The surface our binder covers is made of strands, a short stretch of helix and a long loop, with exposed backbone and charged side chains scattered among nonpolar ones. It belongs to a bacterial 7,8-dihydroneopterin aldolase, and a 63-residue minibinder lies across it using its second and third helices. All the structures are computed, and every effect reflects how a prediction rates the interface, not a measurement.

Here is the target: MDSIRLKDIIVYGYYGASDPERQVGQRLLMDLELDVDLSEAAASDALVDTVSYEEIYVAAQQLAGGTRCRLLEHLAQRVIDGLLQHFPRLAGVEVSLRKMNLPFPNTCREVEVRLRRERRA

And here is the starting binder: NEEEELIREAEESDDPVARVIGYKWRHSRKEYEEARRAGDEADAAFYRENMKEYRELYLKRRQ

This is the structural model for those sequences.
């Protein structure tokens, strides 16, 4: 399936399994992979035949930004559900959320949670 | 230096929120230094902003 990808979207909010972490605002990196048939838009050069990546970016910021969640899994599902609901042309959405600074002693570069959902028939 | 002293102070705090800030601050500094060595300007900028934010949050929290 054809796709549109948005990479390194910065979202800011209050995320974490522990109460102390949720009190500290943090920036996450979000990637989106949007499954969408682009053959019509590729042939027509018409905006109505595609999905606006500007509108996607704004929607993703509204769904994730400034929010409070315990689990990145839940935040990812919220973004997926909202994008599928708001953009009928999407056949599926994959969300990657990366926590780039961990709240404990570690040697990791990052933690990444990746969820993918297809539109239900 | 002053930054290392502040990070250590945060990590050793009795306040669990301050400890979270300290661990995230140290992580961001490590990644900033690695990004700088690799010439990854985008990553360096991301982590530099995190370091600034965590410094401000800790100093405000400590008050």
């Amino acid at each position: 399936m054809d796709s549109i990808r948005l990479k390194d979207i910065i979202v800011y909010g209050y995320y974490g399994a522990s109460d102390p972490e949720r009190q500290v605002g943090q920036r996450l990196l979000m990637d989106l992979e949007l499954d969408v048939d682009l053959s019509e838009a590729a042939a027509s050069d018409a905006l109505v035949d595609t999905v606006s990546y500007e509108e996607i970016y704004v929607a993703a910021q509204q769904l994730a930004g400034g929010t409070r969640c315990r689990l990145l899994e839940h935040l990812a599902q919220r973004v997926i559900d909202g994008l599928l609901q708001h953009f009928p042309r999407l056949a599926g959405v994959e969300v990657s959320l990366r926590k780039m600074n961990l709240p404990f002693p570690n040697t990791c570069r990052e933690v990444e949670v990746r969820l993918r959902r297809e539109r239900r028939a | 230096n002053e930054e290392e002293e502040l990070i250590r102070e945060a990590e050793e705090s009795d306040d669990p929120v301050a400890r979270v800030i300290g661990y995230k601050w140290r992580h961001s500094r490590k990644e900033y230094e690695e990004a700088r060595r690799a010439g990854d300007e985008a990553d360096a900028a991301f982590y530099r902003e995190n370091m600034k934010e965590y410094r401000e949050l800790y100093l405000k929290r400590r008050q």

We begin with K30→R/E49→W. Binder K30 only grazes target T107 and C108, and binder E49 hardly reaches target R27. The candidate scores above the starting design, so both changes carry forward. R30 hydrogen-bonds to target N106 and the backbone of N106 and C108, and rests against T107, while W49 lies on target I10 and R27. Arginine's extra donors and tryptophan's broad ring plausibly both help, though we cannot divide the credit.

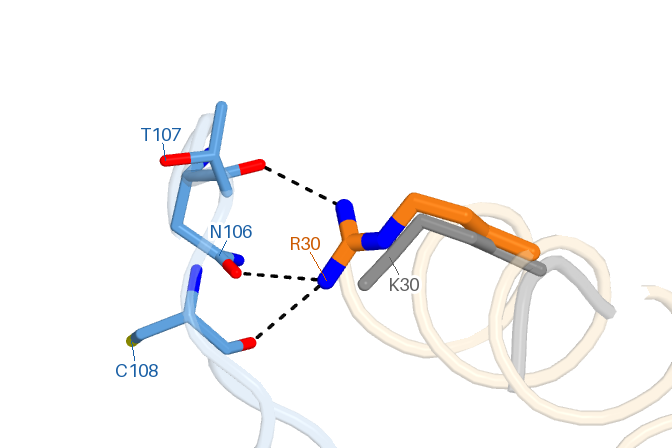
K30→R beside target N106, T107 and C108, with the old side chain gray, the new one orange and the target's residues blue. Dashes in these pictures mark polar contacts in a single prediction; the discussion ignores those that don't recur across predictions.

Next comes L57→M/R61→K, where the leucine brushes target V24 and the arginine brushes target Q23. This scores about level with the best design so far, which stays. M57 merely skims target Y12, V24 and G25, and K61 has no lasting partner, so apparently little is gained or lost.

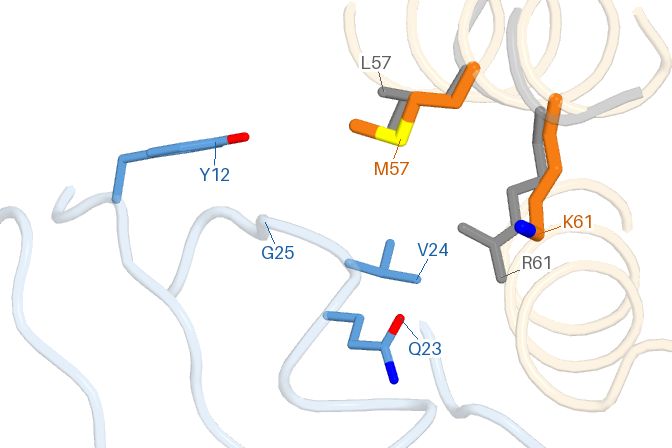
L57→M/R61→K near target Y12, Q23, V24 and G25.

Now take E53→D/Y54→F. Binder E53 forms a salt bridge with target R27, and Y54 leans on target N101 and hydrogen-bonds to it. The modelled interface improves, and we keep both changes. The shorter D53 preserves the bridge, while F54 gives up the hydrogen bond and touches target V24 as well as N101. A nonpolar ring may suit that valine better, but neither change is tried alone.

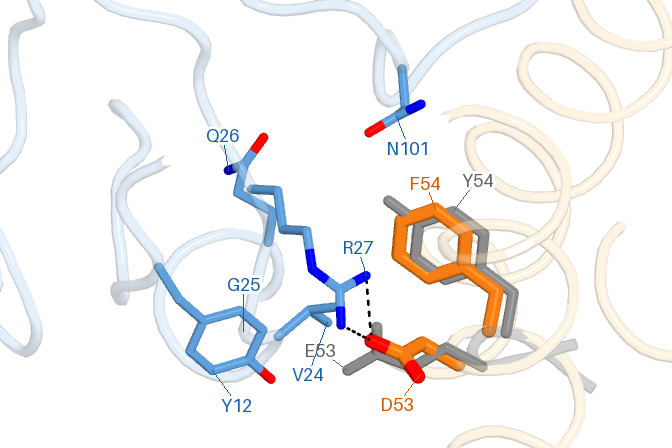
E53→D/Y54→F with target Y12, V24, R27 and N101.

With R30→T, we replace the arginine that bonds to target N106 and the nearby backbone. The candidate scores below the best design so far. T30 makes no steady contact, probably because threonine is too short to reach the loop.

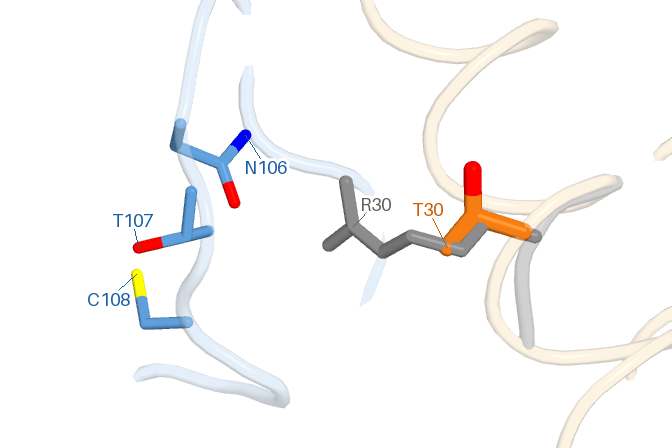
R30→T opposite target N106, T107 and C108.

Consider V20→L/R61→K. Binder V20 nestles among target P20, E21, V24 and P103, and R61 barely meets target Q23. The modelled interface deteriorates sharply. L20 keeps three partners but loses target V24, and K61 again finds none. Since R61→K appeared earlier in a neutral pair, suspicion falls on leucine, which may be too large here.

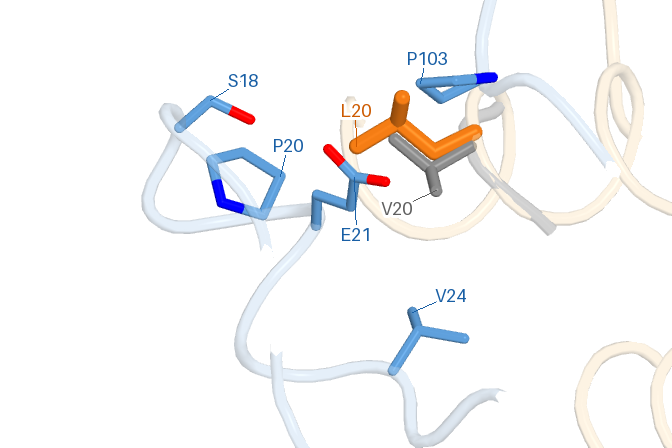
V20→L among target P20, E21, V24 and P103.

In V17→D/K24→Q, the valine starts out against target P20 and Q23. The lysine has a salt bridge to target E21, hydrogen bonds to Q26 and the N101 backbone, and packing that includes P103. This pair scores far below the best design so far. Q24 keeps those hydrogen bonds but loses the bridge, D17 sits near the like charge of target D19, and the binder shifts. Repulsion and lost packing could both contribute.

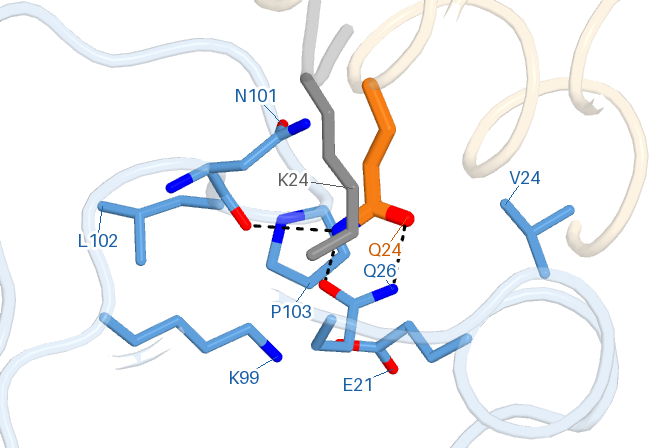
K24→Q with target E21, Q26, N101 and P103.

K24→E reverses the charge of that same lysine, the partner of target E21. The modelled interface deteriorates. E24 lies against target N101, L102 and P103, but the hydrogen bonds are gone and it now faces E21, an acid likely repelling an acid.

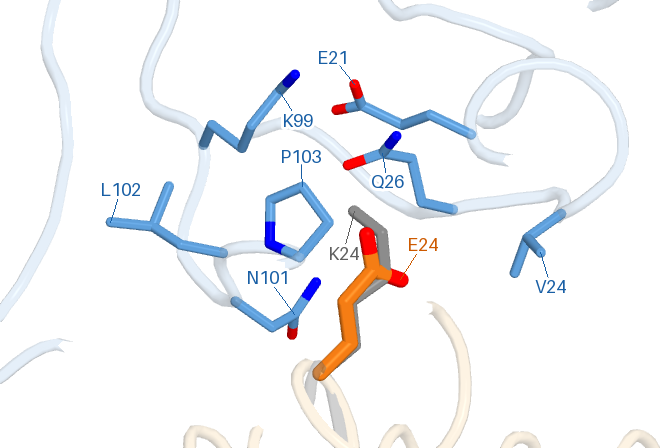
K24→E beside target E21, N101, L102 and P103.

K24→M/H27→T changes the lysine along with a histidine deeply involved with the target's loop. H27 packs against M100, N101 and L102, and hydrogen-bonds to N106 and the backbone of M100, L102, C108 and R109. The candidate scores below the best design so far. M24 offers only packing, and T27 retains just the bonds to N106 and the L102 backbone. Either loss of polar contacts could be responsible.

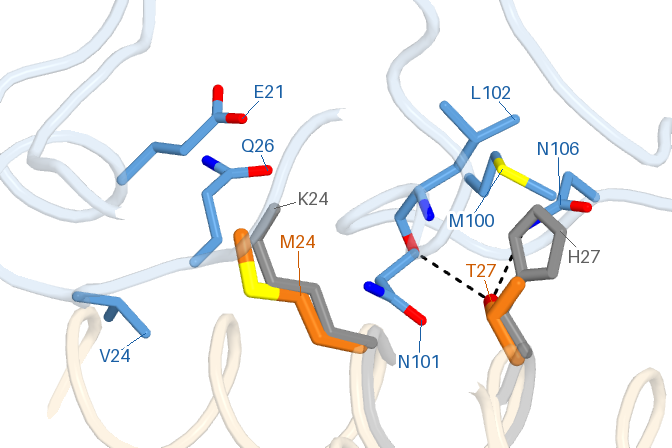
K24→M/H27→T with target E21, V24, N101, L102 and N106.

H27→N/E31→K pairs that loop-binding histidine with a glutamate that forms a salt bridge to target R109. Here the modelled interface deteriorates severely. N27 holds only the target's L102 backbone, and K31 bonds to the R109 backbone. The thinned network and a positive charge beside arginine are both plausible causes.

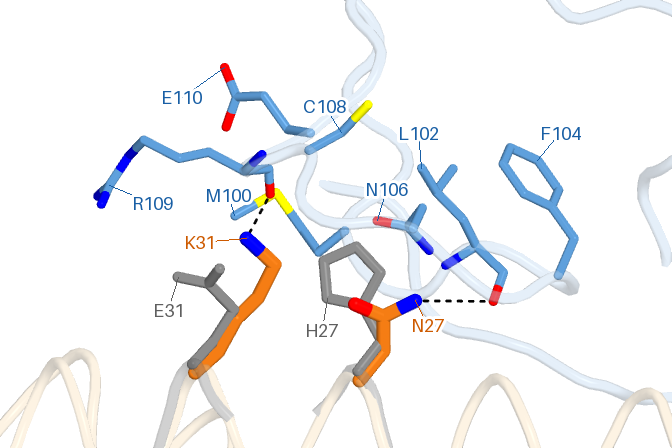
H27→N/E31→K near target L102, N106, C108 and R109.

Let us turn to R30→K/D43→Y. R30 bonds to the target's loop around N106, and D43 pairs with target R109. The score is essentially unchanged, and we keep neither. K30 only grazes target C108, while Y43 packs against target L29 and hydrogen-bonds to R98. The tyrosine's gains may offset the lost contacts.

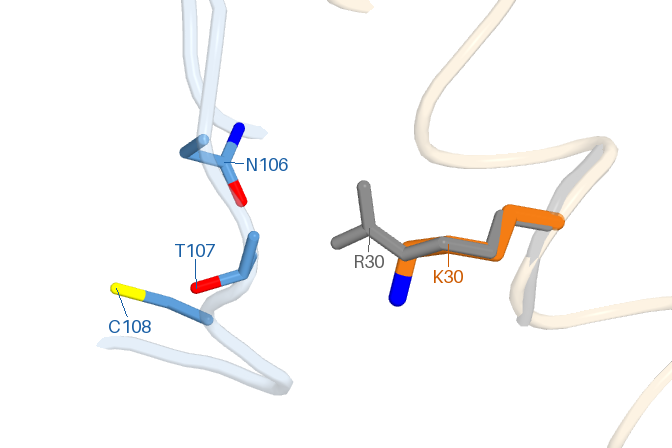
R30→K facing target N106, T107 and C108.

V20→F puts an aromatic ring where valine touches target P20, E21, V24 and P103. It scores far below the best design so far. The prediction cannot place the binder with confidence, so we have no new contacts to read. As with leucine, excess bulk is the likely explanation.

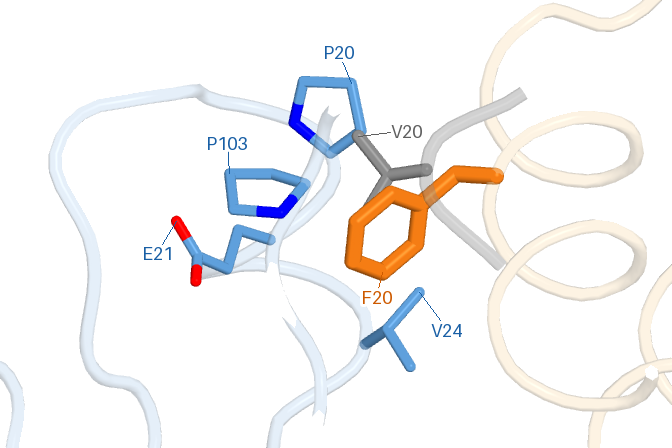
V20→F with target P20, E21, V24 and P103.

E31→L replaces the glutamate that lies along target R109 and pairs with its charge. The modelled interface improves, and this becomes the best design so far. L31 packs against target M100 as well as R109, and binder Y47 gains a hydrogen bond to R109. Covering the methionine and the arginine's nonpolar stem seems worth more than the salt bridge.

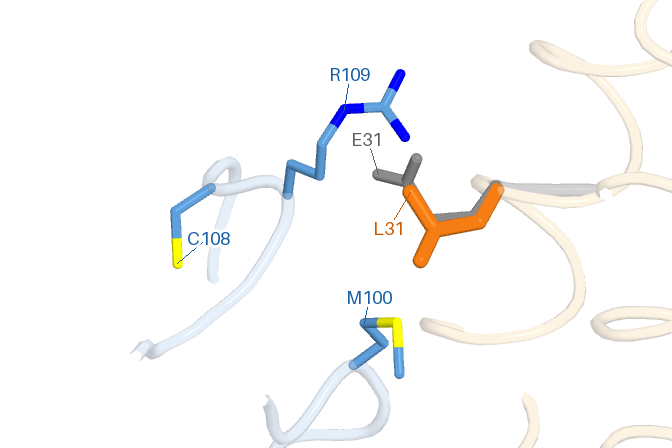
E31→L next to target M100, C108 and R109.

Then we have Y23→H/L57→Y. Binder Y23 rests on target P103, F104 and P105, while L57 skims target V24 and G25. The modelled interface holds about steady, and the pair is set aside. H23 keeps all three partners, suggesting that either ring can serve. Y57 hydrogen-bonds to target Y12 and packs against V24, but binder V20 loses that valine, perhaps cancelling the gain.

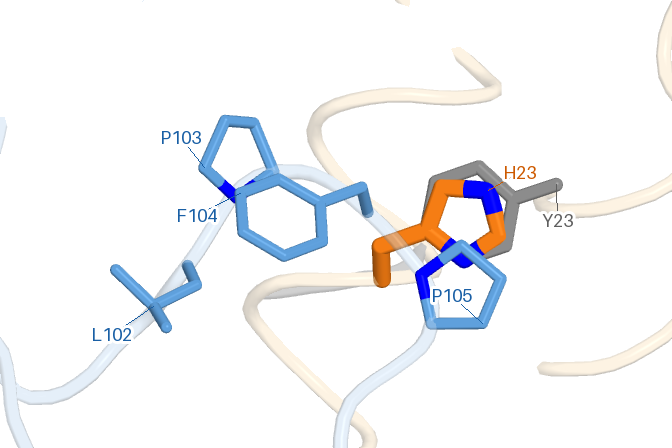
Y23→H against target P103, F104 and P105.

For F46→L/D53→W, recall that D53 pairs with target R27, while F46 spans target I10, R27, L29 and M100. The result scores below the best design so far. L46 reaches only L29 and M100. W53 finds target Y12 and the G25 backbone, but the salt bridge disappears, as does binder N50's hydrogen bond to R27. Loosening the hold on that arginine is a likely cost.

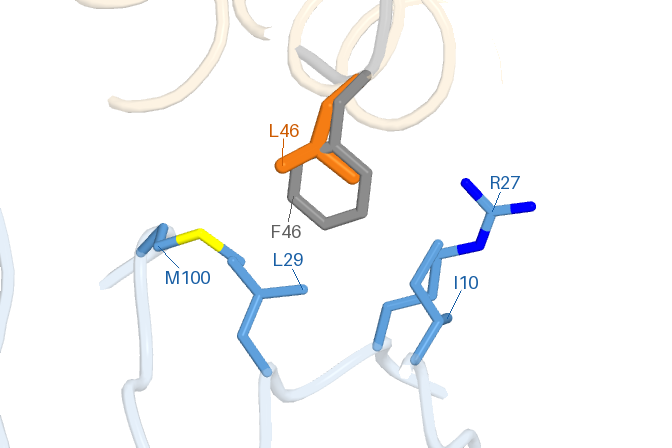
F46→L with target I10, R27, L29 and M100.

Now K24→M comes alone. The lysine still pairs with target E21 and bonds to Q26 and N101, and in this design it also sits near the positive target K99. The candidate scores about the same, so lysine stays. M24 packs against target E21, V24, N101 and P103; packing and relief from repulsion may balance the lost bonds. This points to H27→T as the cost in the earlier pair, although the background has since changed.

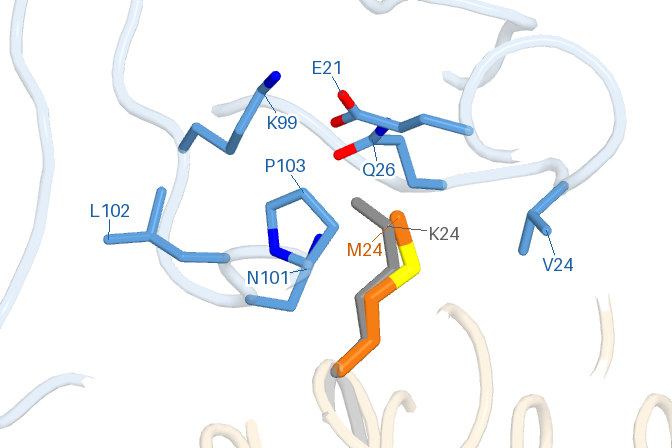
K24→M among target E21, V24, K99, N101 and P103.

H27→M/N50→T replaces the histidine bonded to target N106 and the backbone of L102, C108 and R109, plus the asparagine bonded to target R27. The modelled interface deteriorates steeply. M27 simply touches N106, T50 hardly reaches the target, and binder R30 loses two loop bonds. Methionine cannot reproduce histidine's hydrogen bonding, which probably matters, though the threonine may share the cost.

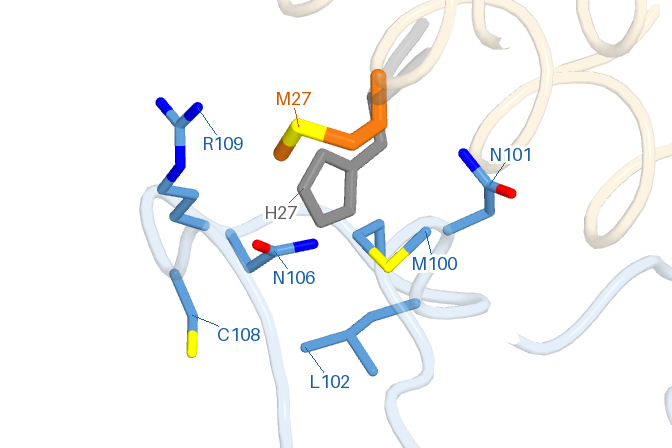
H27→M with target L102, N106, C108 and R109.

The best design overall carries K30→R/E31→L/E49→W/E53→D/Y54→F. It scores far above the start, and its interface is predicted with confidence.

Here is its sequence: NEEEELIREAEESDDPVARVIGYKWRHSRRLYEEARRAGDEADAAFYRWNMKDFRELYLKRRQ

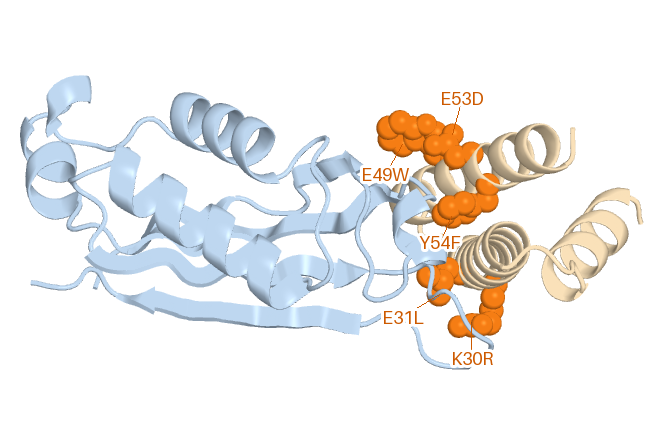
The final complex, with the target pale blue, the binder pale orange and side chains that differ from the start as orange spheres.

So what does this target want? On the binder's second helix, the predictions favor hydrogen bonds to the target's long loop, from histidine at 27 and long-reaching arginine at 30. Every candidate lacking that histidine scores lower, though each carries a second change. They favor compact valine at 20, a ring at 23 over the target's prolines, and leucine at 31 against target M100 and R109. At 24, lysine or methionine serves.

On the third helix, they favor surrounding target R27 with aromatic rings at 46 and 49, asparagine at 50 and an acid at 53, with phenylalanine at 54 beside target V24. That evidence comes from paired changes, and positions 57 and 61 appear more forgiving.

The predictions argue against bulk at 20, a short side chain at 30 and an acid at 24 facing target E21. Less certainly, they also disfavor an acid at 17 near target D19 and a positive charge at 31 beside target R109.